The target is a DUF5615 domain-containing protein from Actinomycetota.

Target sequence: MRLLLDANLSPKRVGAALEAQGHDVLALAANPRLSALDDPEVLALAADQDRILVTRNCRDFAPLLREWAEAGRSHSGCILIWTLGHQQFDAIIDGVARVLESRPEPSAWGDVTLAL

Starting antibody Fv, with heavy and light chains each numbered sequentially: VH: DVQLQESGPSLVKPSQTLSLTCSVTGDSITNQFWSWIRKFPGNRLEYMGYVTYDGKTYYNPSLKSRISITRDTSKNQYYLDLNSVTTEDTATYYCANDRGEYWGQGTLVTVSA VL: DIVLTQSPATLSVTPGNSVSLSCRASQSILIFLHWYQQKSHESPRLLIKYASFRASGIPSRFSGSGSGTDFTLSINSVETEDFGMYFCQQRFEDHSTFGGGTKLEIK

Structure prediction before any mutation:
């Protein structure tokens, strides 16, 4: 699967583990300039690159996703991490992996938002 | 509001070091990324490099052997040092936040014997 | 180096008409393209960030589009204060680069 990890997710712990599972990962926190993107820019980048957005910033992304839906704008999927802290690397990796395995077809992620 | 102001000499001799100061008001320099850009005669802009909010630096590869960007958080200033200048370094030098939202007024530096 | 090629080099327009300025990248820069305006004796002014996001305080007659290698700045109903230089900048990699500029002048 093609993923975009928001800056609140570790590229070294979470990103590398997901890459080892065969996913194509763009981790925003791996580059200082990419980590400075605002949330609307992050969502636009994920949609442009056909990547599933993975983020812990549910508070800011949930209204943006609603705004896109109301405007008829499409995205390539979003995984909102609601209940896991930044340092819960294994739980994040396992949760993301399970959700991706349950929807293995990229086309099944269009405009889909799932919570962990 | 964030404001930036460049200061330093307007004339530098070849082979010397060009040294400029950017003074920042309205925000702490530890809150953003800060950059140096120069504009050559003929309207060509060149990005020189940046310093991060924790003091790491990134430099234009063509300048990497000659450039240093440093900061002093107690003065809320950051600096450009460009070593071994030639007449080709004659340009207007700008400081800016790296997102490009705030720019200094620019300072013309002439490199001439 | 990522080369940004701006065209045309000069664009003459009568106020009230609309124009489009082109910036083409030598490789994909995704959406990491910014547009600046620079008038004589002034510092650059950020117009558009990340291909399509207007910067704070920029009038709605300015808009940006594109991704990958081909980007456009559009100005609907050009006003007299819009004349000057326009530059694109890529911030896809730490080695940022600028285009050569387009001069917008009165016809």
């Amino acid at each position: 699967m093609r993923l975009l990890l928001d800056a609140n997710l570790s590229p070294k712990r979470v990103g590398a583990a997901l890459e080892a599972q065969g996913h194509d990962v763009l981790a925003l926190a791996a580059n200082p300039r990419l980590s400075a993107l605002d949330d609307p820019e992050v969502l636009a980048l994920a949609a442009d690159q056909d990547r599933i957005l993975v983020t812990r910033n549910c508070r800011d992304f949930a209204p943006l996703l609603r705004e896109w839906a109301e405007a008829g704008r499409s995205h390539s999927g979003c995984i909102l991490i609601w209940t896991l802290g930044h340092q819960q690397f294994d739980a994040i990796i396992d949760g993301v992996a399970r959700v991706l395995e349950s929807r293995p077809e990229p086309s099944a992620w269009g405009d889909v938002t799932l919570a962990l | 509001d964030v404001q930036l102001q460049e200061s330093g000499p307007s004339l530098v001799k070849p082979s010397q070091t060009l040294s400029l100061t950017c003074s920042v008001t309205g925000d702490s320099i530890t809150n953003q990324f800060w950059s140096w850009i120069r504009k050559f005669p003929g309207n060509r802009l060149e990005y020189m490099g940046y310093v991060t909010y924790d003091g790491k630096t990134y430099y234009n590869p063509s300048l990497k052997s000659r450039i240093s960007i440093t900061r002093d958080t107690s003065k809320n200033q950051y600096y450009l040092d460009l070593n071994s200048v030639t007449t080709e370094d004659t340009a207007t030098y700008y400081c800016a936040n790296d997102r490009g939202e705030y720019w200094g007024q620019g300072t013309l530096v002439t490199v001439s014997a | 180096d990522i080369v940004l090629t701006q065209s045309p080099a000069t664009l003459s327009v009568t106020p009230g008409n609309s124009v489009s300025l082109s910036c083409r990248a030598s490789q994909s820069i995704l959406i990491f393209l910014h547009w600046y305006q620079q008038k004589s004796h002034e510092s650059p002014r950020l117009l558009i960030k990340y291909a399509s996001f207007r910067a704070s305080g920029i009038p709605s007659r300015f808009s940006g589009s594109g991704s990958g290698t081909d980007f456009t700045l559009s100005i609907n109903s050009v006003e007299t204060e819009d004349f000057g230089m326009y530059f694109c900048q890529q911030r896809f990699e730490d080695h940022s680069t600028f285009g050569g500029g387009t001069k917008l002048e009165i016809k």

All structures here are computed, and each change in binding reflects how a prediction model scores the interface, not a measurement.

## Trial 1: light 32

Methionine in place of light Phe32, in CDR-L1, gives a large predicted gain and is carried forward. The phenylalanine lies against the target's Leu34, Leu37 and Leu45. Methionine keeps the first two and exchanges Leu45 for Arg33. A flexible hydrophobic chain may fit this leucine-rich surface more easily than a rigid ring.

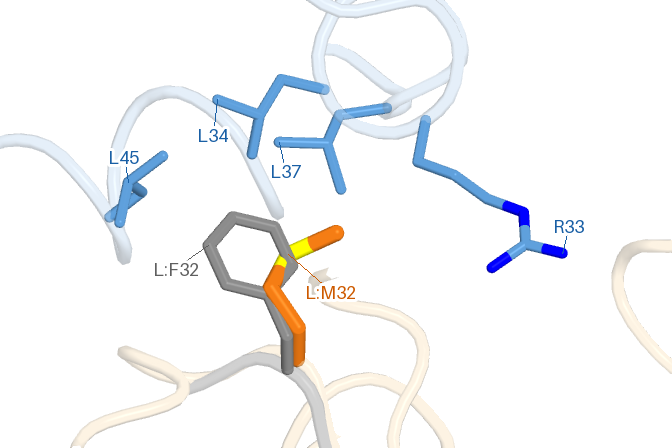
Methionine (orange) in place of light Phe32 (gray), with the target's Arg33, Leu34, Leu37 and Leu45 in blue. Each close-up shows one of several predicted models, with close polar atoms joined by dashes; the discussion ignores those that don't recur across predictions.

## Trial 2: heavy 98

With glycine in place of heavy Asp98, predicted affinity falls sharply. This CDR-H3 aspartate forms a salt bridge with the target's Arg33, and without it the model cannot place the antibody reliably. Losing the charge is a likely cause, though glycine may also loosen the loop. The aspartate stays.

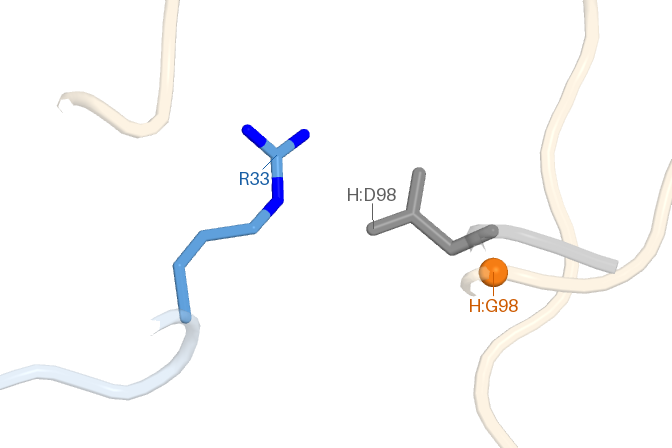
Glycine in place of heavy Asp98, overlaid on the earlier design's pose beside the target's Arg33.

## Trial 3: heavy 58 and light 30

Alanine in place of heavy Tyr58, together with tyrosine in place of light Leu30, leaves predicted affinity about level. Heavy 58, in CDR-H2, makes no consistent contact in either form. In CDR-L1, the larger tyrosine keeps the leucine's contact with the target's Leu45 and also reaches Gln49, while light Glu93 loses its backbone hydrogen bond to the target's Arg33. These shifts may cancel, and neither replacement is kept.

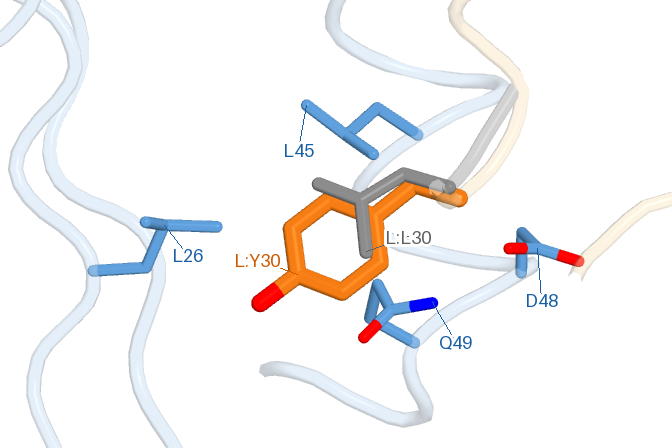
Tyrosine in place of light Leu30, near the target's Leu45, Asp48 and Gln49.

## Trial 4: heavy 98

Serine in place of heavy Asp98 is predicted to bind far worse, and is dropped. The binding mode again becomes uncertain. Serine can hydrogen bond and is less flexible than glycine, yet it cannot form the salt bridge to the target's Arg33, which strengthens the inference that this position needs a negative charge.

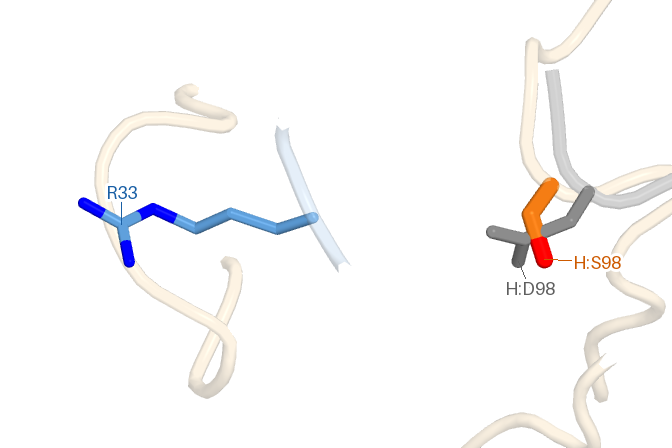
Serine in place of heavy Asp98, with the target's Arg33.

## Trial 5: heavy 50 and light 96

Phenylalanine in place of heavy Tyr50 and tyrosine in place of light Ser96 together bring a large predicted loss. In the best design so far, heavy Tyr50 of CDR-H2 rests against the target's Arg33, which light Ser96 of CDR-L3 only grazes. The variant has no dependable placement. Either the missing hydroxyl or crowding by the new ring could be responsible, and both replacements are discarded.

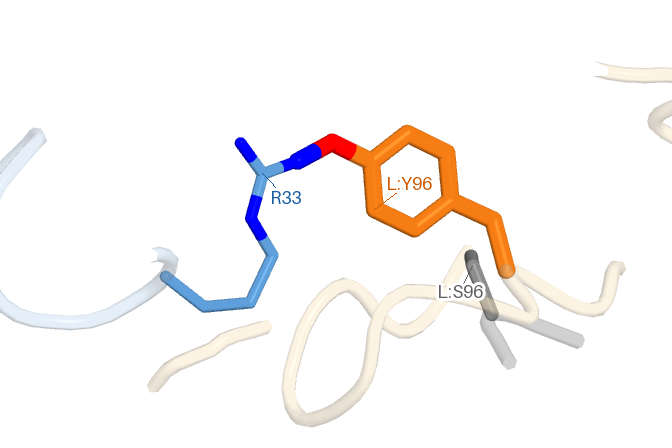
Tyrosine in place of light Ser96, with the target's Arg33.

## Trial 6: light 92 and 93

Asparagine in place of light Phe92, with proline in place of light Glu93, is superior by the score and becomes the best design so far. In this stretch of CDR-L3, the phenylalanine only brushes the target's Asn31, and the glutamate's backbone hydrogen bonds to the target's Arg33. Afterwards, light Asn92 supplies that backbone bond and light Pro93 sits against Asn31.

Light Ser96 also gains a hydrogen bond to the target's Arg33, and heavy Phe33 reaches the target's Ala36. Light Asp94 loses its backbone bond to that arginine, and light Met32 leaves the target's Leu37. Proline may steady a favorable loop shape, but the credit belongs to the pair.

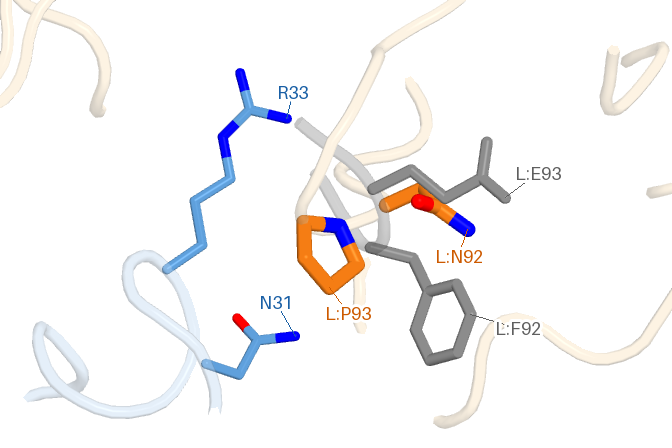
Asparagine in place of light Phe92 and proline in place of light Glu93, with the target's Asn31 and Arg33.

## Trial 7: heavy 99

Aspartate in place of heavy Arg99 is expected to hurt badly. The CDR-H3 arginine forms salt bridges with the target's Asp38 and Glu41 and a hydrogen bond to the backbone of its Ala36. Aspartate holds none of these, presumably because it is too short and is repelled by the acidic patch. The arginine is retained.

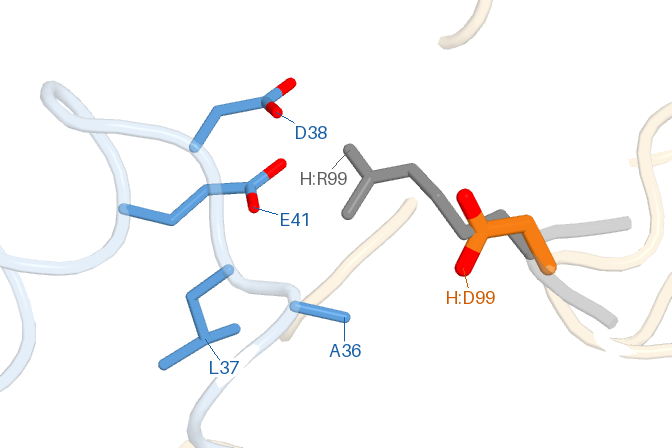
Aspartate in place of heavy Arg99, with the target's Ala36, Leu37, Asp38 and Glu41.

## Trial 8: light 50

Histidine in place of light Tyr50 makes little predicted difference and is not adopted. Both rings at this CDR-L2 position lie against the target's Leu37 and Glu41. Histidine adds a hydrogen bond to Glu41, and light Met32 regains the target's Leu37, but light Lys49 loses its salt bridge to the same glutamate. One polar partner seems simply to replace another.

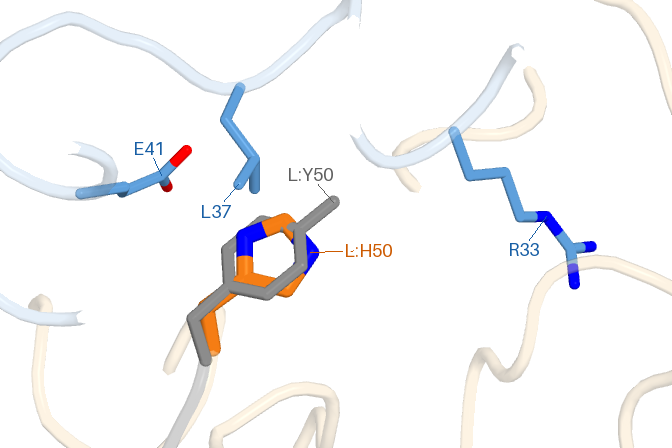
Histidine in place of light Tyr50, with the target's Arg33, Leu37 and Glu41.

## Trial 9: heavy 58 and light 92

The variant with alanine in place of heavy Tyr58 and glycine in place of light Asn92 is inferior by the score. By now heavy Tyr58 touches the target's Pro32, a contact that alanine gives up. Glycine preserves the backbone hydrogen bond to the target's Arg33, and light His95 adds another. However, heavy Phe33 and light Pro93 come away from the target's Ala36 and Asn31, respectively. Reduced packing or a looser CDR-L3 could account for the result, and neither replacement goes forward.

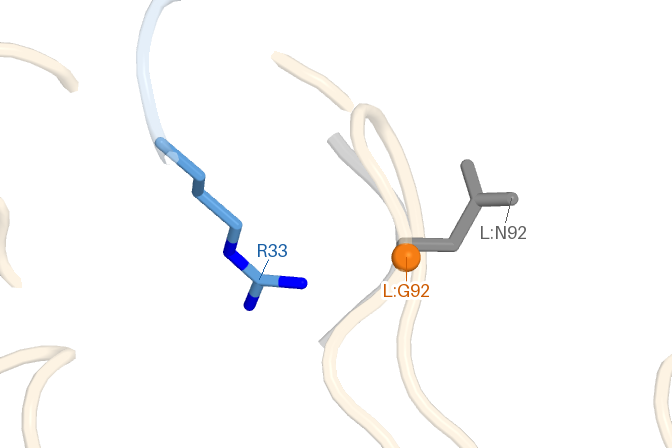
Glycine in place of light Asn92, with the target's Arg33.

## Trial 10: heavy 52 and light 53

Predicted affinity drops steeply with serine in place of heavy Thr52 and histidine in place of light Phe53. The CDR-H2 threonine makes only glancing contact with the target's Pro32, whereas the CDR-L2 phenylalanine covers Pro40, Glu41 and Ala44 on a target helix. The model finds no convincing arrangement for the variant. A more polar ring on that helix is the likelier cause, though it is not tested alone. Both original residues stay.

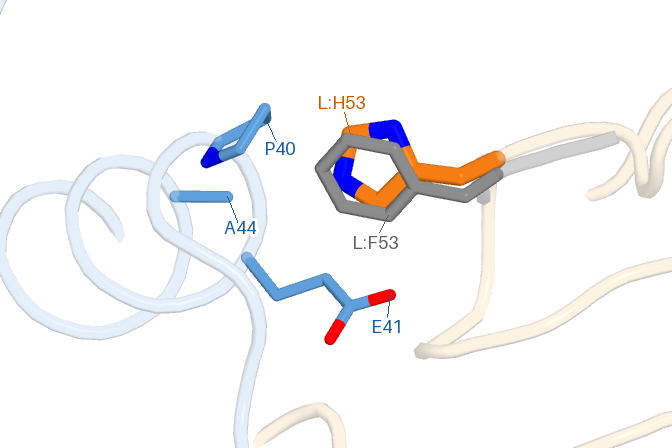
Histidine in place of light Phe53, overlaid on the earlier design's pose with the target's Pro40, Glu41 and Ala44.

## Trial 11: heavy 50 and 99

Asparagine in place of heavy Tyr50, combined with proline in place of heavy Arg99, is far inferior by the score and is set aside. The pair removes both the ring against the target's Arg33 and the side chain that binds its Ala36, Asp38 and Glu41. The complex can no longer be modelled with confidence, and either replacement might be enough to cause that.

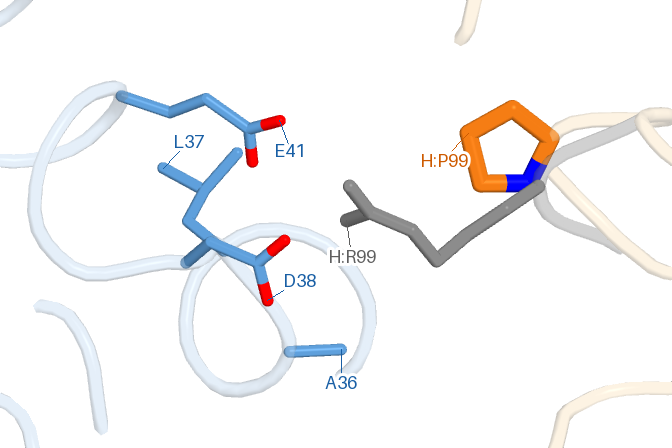
Proline in place of heavy Arg99, overlaid on the earlier design's pose with the target's Ala36, Asp38 and Glu41.

## Trial 12: heavy 33

Isoleucine in place of heavy Phe33 is predicted to bind better, and this variant takes over as the best design so far. The CDR-H1 phenylalanine touches the target's Pro32 and Ala36, while isoleucine touches only Pro32. Around it, heavy Thr52 takes over from heavy Tyr58 against that proline, and light Met32 reaches the target's Leu45. A backbone hydrogen bond to the target's Arg33 passes from light Asn92 to light Pro93. The smaller side chain may let both chains settle more comfortably.

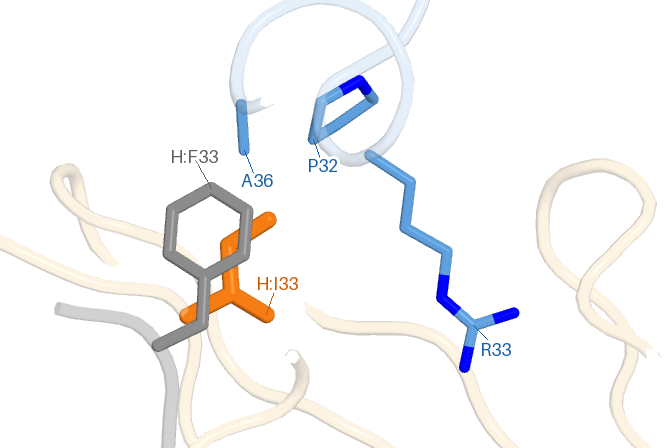
Isoleucine in place of heavy Phe33, with the target's Pro32, Arg33 and Ala36.

## Trial 13: light 54

With leucine in place of light Arg54, the score is essentially unchanged. Neither side chain at this CDR-L2 position engages the target consistently, which probably explains why removing a charge matters so little. The replacement is not kept.

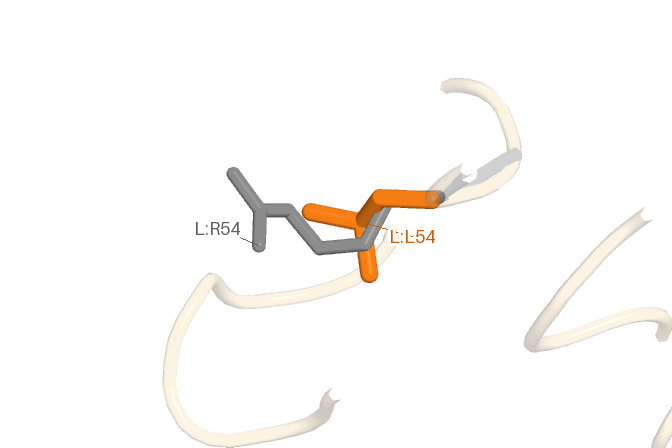
Leucine in place of light Arg54, with no target residue near enough to be drawn.

## Trial 14: light 93

Arginine in place of light Pro93 is expected neither to help nor to hurt. It gives up the proline's contact with the target's Asn31 but keeps the backbone hydrogen bond to the target's Arg33. In this setting, the main chain appears to matter more than the side chain. Proline remains.

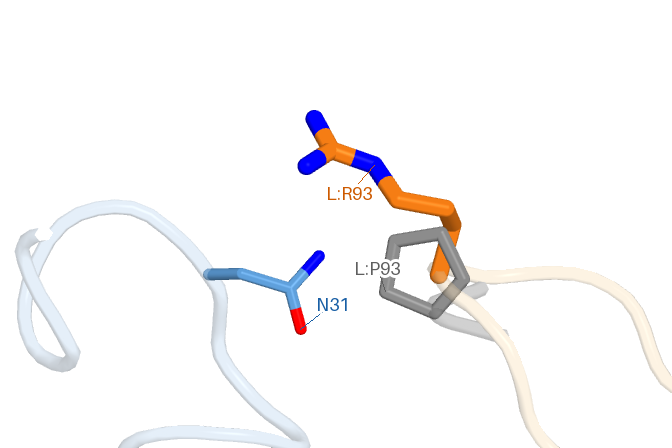
Arginine in place of light Pro93, with the target's Asn31.

## Trial 15: heavy 50

A large predicted loss follows from glutamate in place of heavy Tyr50, so the tyrosine stays. Although an acid might seem a natural partner for the target's Arg33, the variant has no trustworthy binding mode. The arginine probably needs the tyrosine's broad face, and perhaps its hydroxyl, more than another negative charge.

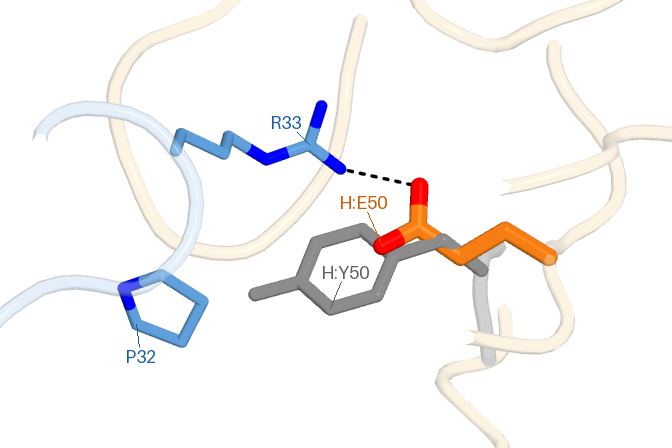
Glutamate in place of heavy Tyr50, with the target's Pro32 and Arg33.

## Trial 16: heavy 98 and light 93

Glutamate in place of heavy Asp98, alongside arginine in place of light Pro93, is predicted to bind much worse, and neither is kept. Glutamate still forms the salt bridge and also presses against the target's Arg33, while light Arg93 keeps its backbone bond but leaves the target's Asn31. Elsewhere, light Met32, Asp94 and Ser96 lose their respective contacts with the target's Leu45, Asn31 and Arg33. Since light Arg93 alone is neutral, the glutamate is the likely cause: its extra length may displace the target's arginine from the surrounding network.

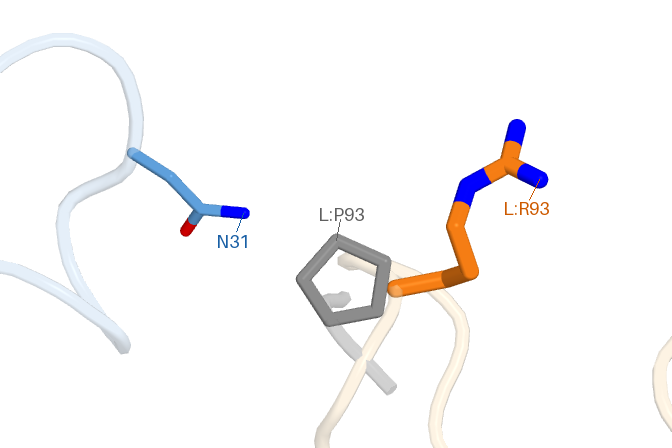
Arginine in place of light Pro93 in this paired variant, with the target's Asn31.

## Trial 17: light 91

When glutamate stands in place of light Arg91, predicted affinity falls a long way. This CDR-L3 arginine lies against the target's Arg33 despite their like charges. Glutamate keeps the contact but forms no salt bridge. Heavy Tyr50 gains the target's Pro32, and light Met32 loses the target's Leu45. These shifts do not readily explain so large an effect, though arginines can stack favorably through their flat ends. Light Arg91 is retained.

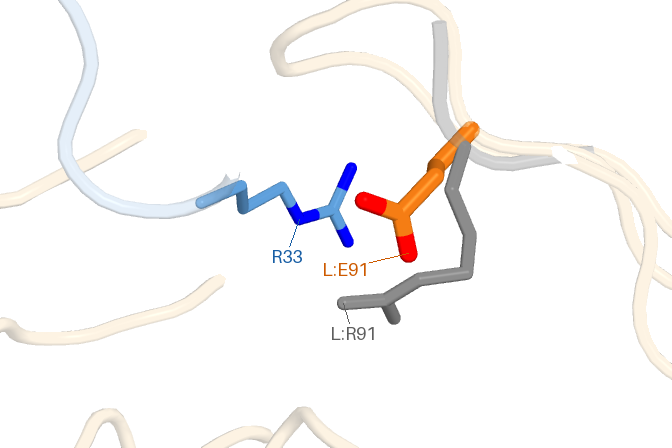
Glutamate in place of light Arg91, with the target's Arg33.

## Trial 18: light 50 and 95

Lysine in place of light Tyr50 and tyrosine in place of light His95 are together expected to hurt severely, and both are dropped. Light Tyr50 covers the target's Leu37 and Glu41, while light His95 in CDR-L3 just skims the target's Arg33. The variant's position on the target is uncertain. Histidine's tolerance at light 50 suggests that a ring matters there, but added bulk at light 95 could also be responsible.

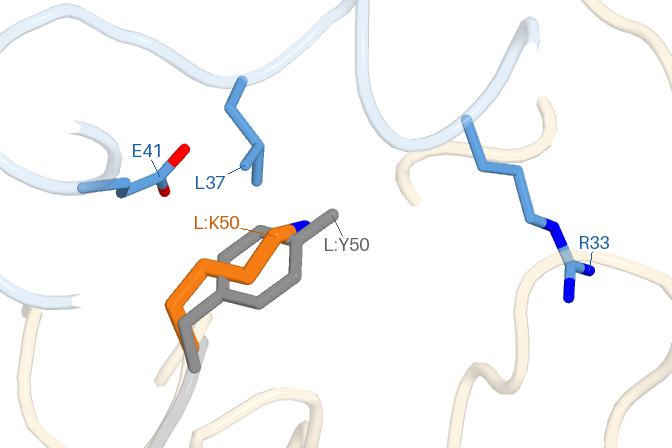
Lysine in place of light Tyr50, with the target's Arg33, Leu37 and Glu41.

## The final design

The best design overall comes from trial 12. It carries heavy Ile33 and light Met32, Asn92 and Pro93, has a confidently modelled interface, and is predicted to bind far better than the starting antibody.

Final sequences: VH: DVQLQESGPSLVKPSQTLSLTCSVTGDSITNQIWSWIRKFPGNRLEYMGYVTYDGKTYYNPSLKSRISITRDTSKNQYYLDLNSVTTEDTATYYCANDRGEYWGQGTLVTVSA VL: DIVLTQSPATLSVTPGNSVSLSCRASQSILIMLHWYQQKSHESPRLLIKYASFRASGIPSRFSGSGSGTDFTLSINSVETEDFGMYFCQQRNPDHSTFGGGTKLEIK

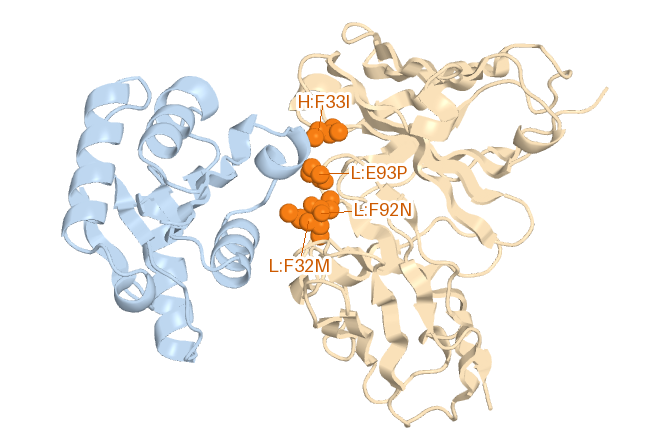
The final complex, with the target in pale blue, the antibody in pale orange and side chains that differ from the start as orange spheres.

## What this target wants

The predictions favor a closely fitted site around the target's Arg33. Heavy Asp98 supplies the salt bridge, heavy Tyr50 and light Arg91 lie against it, and hydrogen bonds come from heavy Tyr47, light Ser96 and the backbone of light Pro93 and Asp94. Heavy 98 appears to need both the charge and the short reach of aspartate.

The target's Asp38 and Glu41 call for positive partners, provided by heavy Arg99 and light Lys49. The helix running from the target's Pro40 to Gln49 is covered largely by light Leu30, Ile31, Met32, Tyr50 and Phe53, with light Ser67 hydrogen bonding to the target's Asp48. At light 32 and heavy 33, the predictions prefer methionine and isoleucine, respectively, to phenylalanine. Light Asn92 and Pro93 are favored as a pair, and there is some latitude for histidine at light 50, leucine at light 54 and arginine at light 93.

The predictions argue against removing or lengthening the acid at heavy 98, reversing the charge at heavy 99, and putting glutamate at heavy 50 or light 91 merely because the target's arginine is close. Replacing light Phe53 also calls for caution, though that evidence comes only from a paired trial.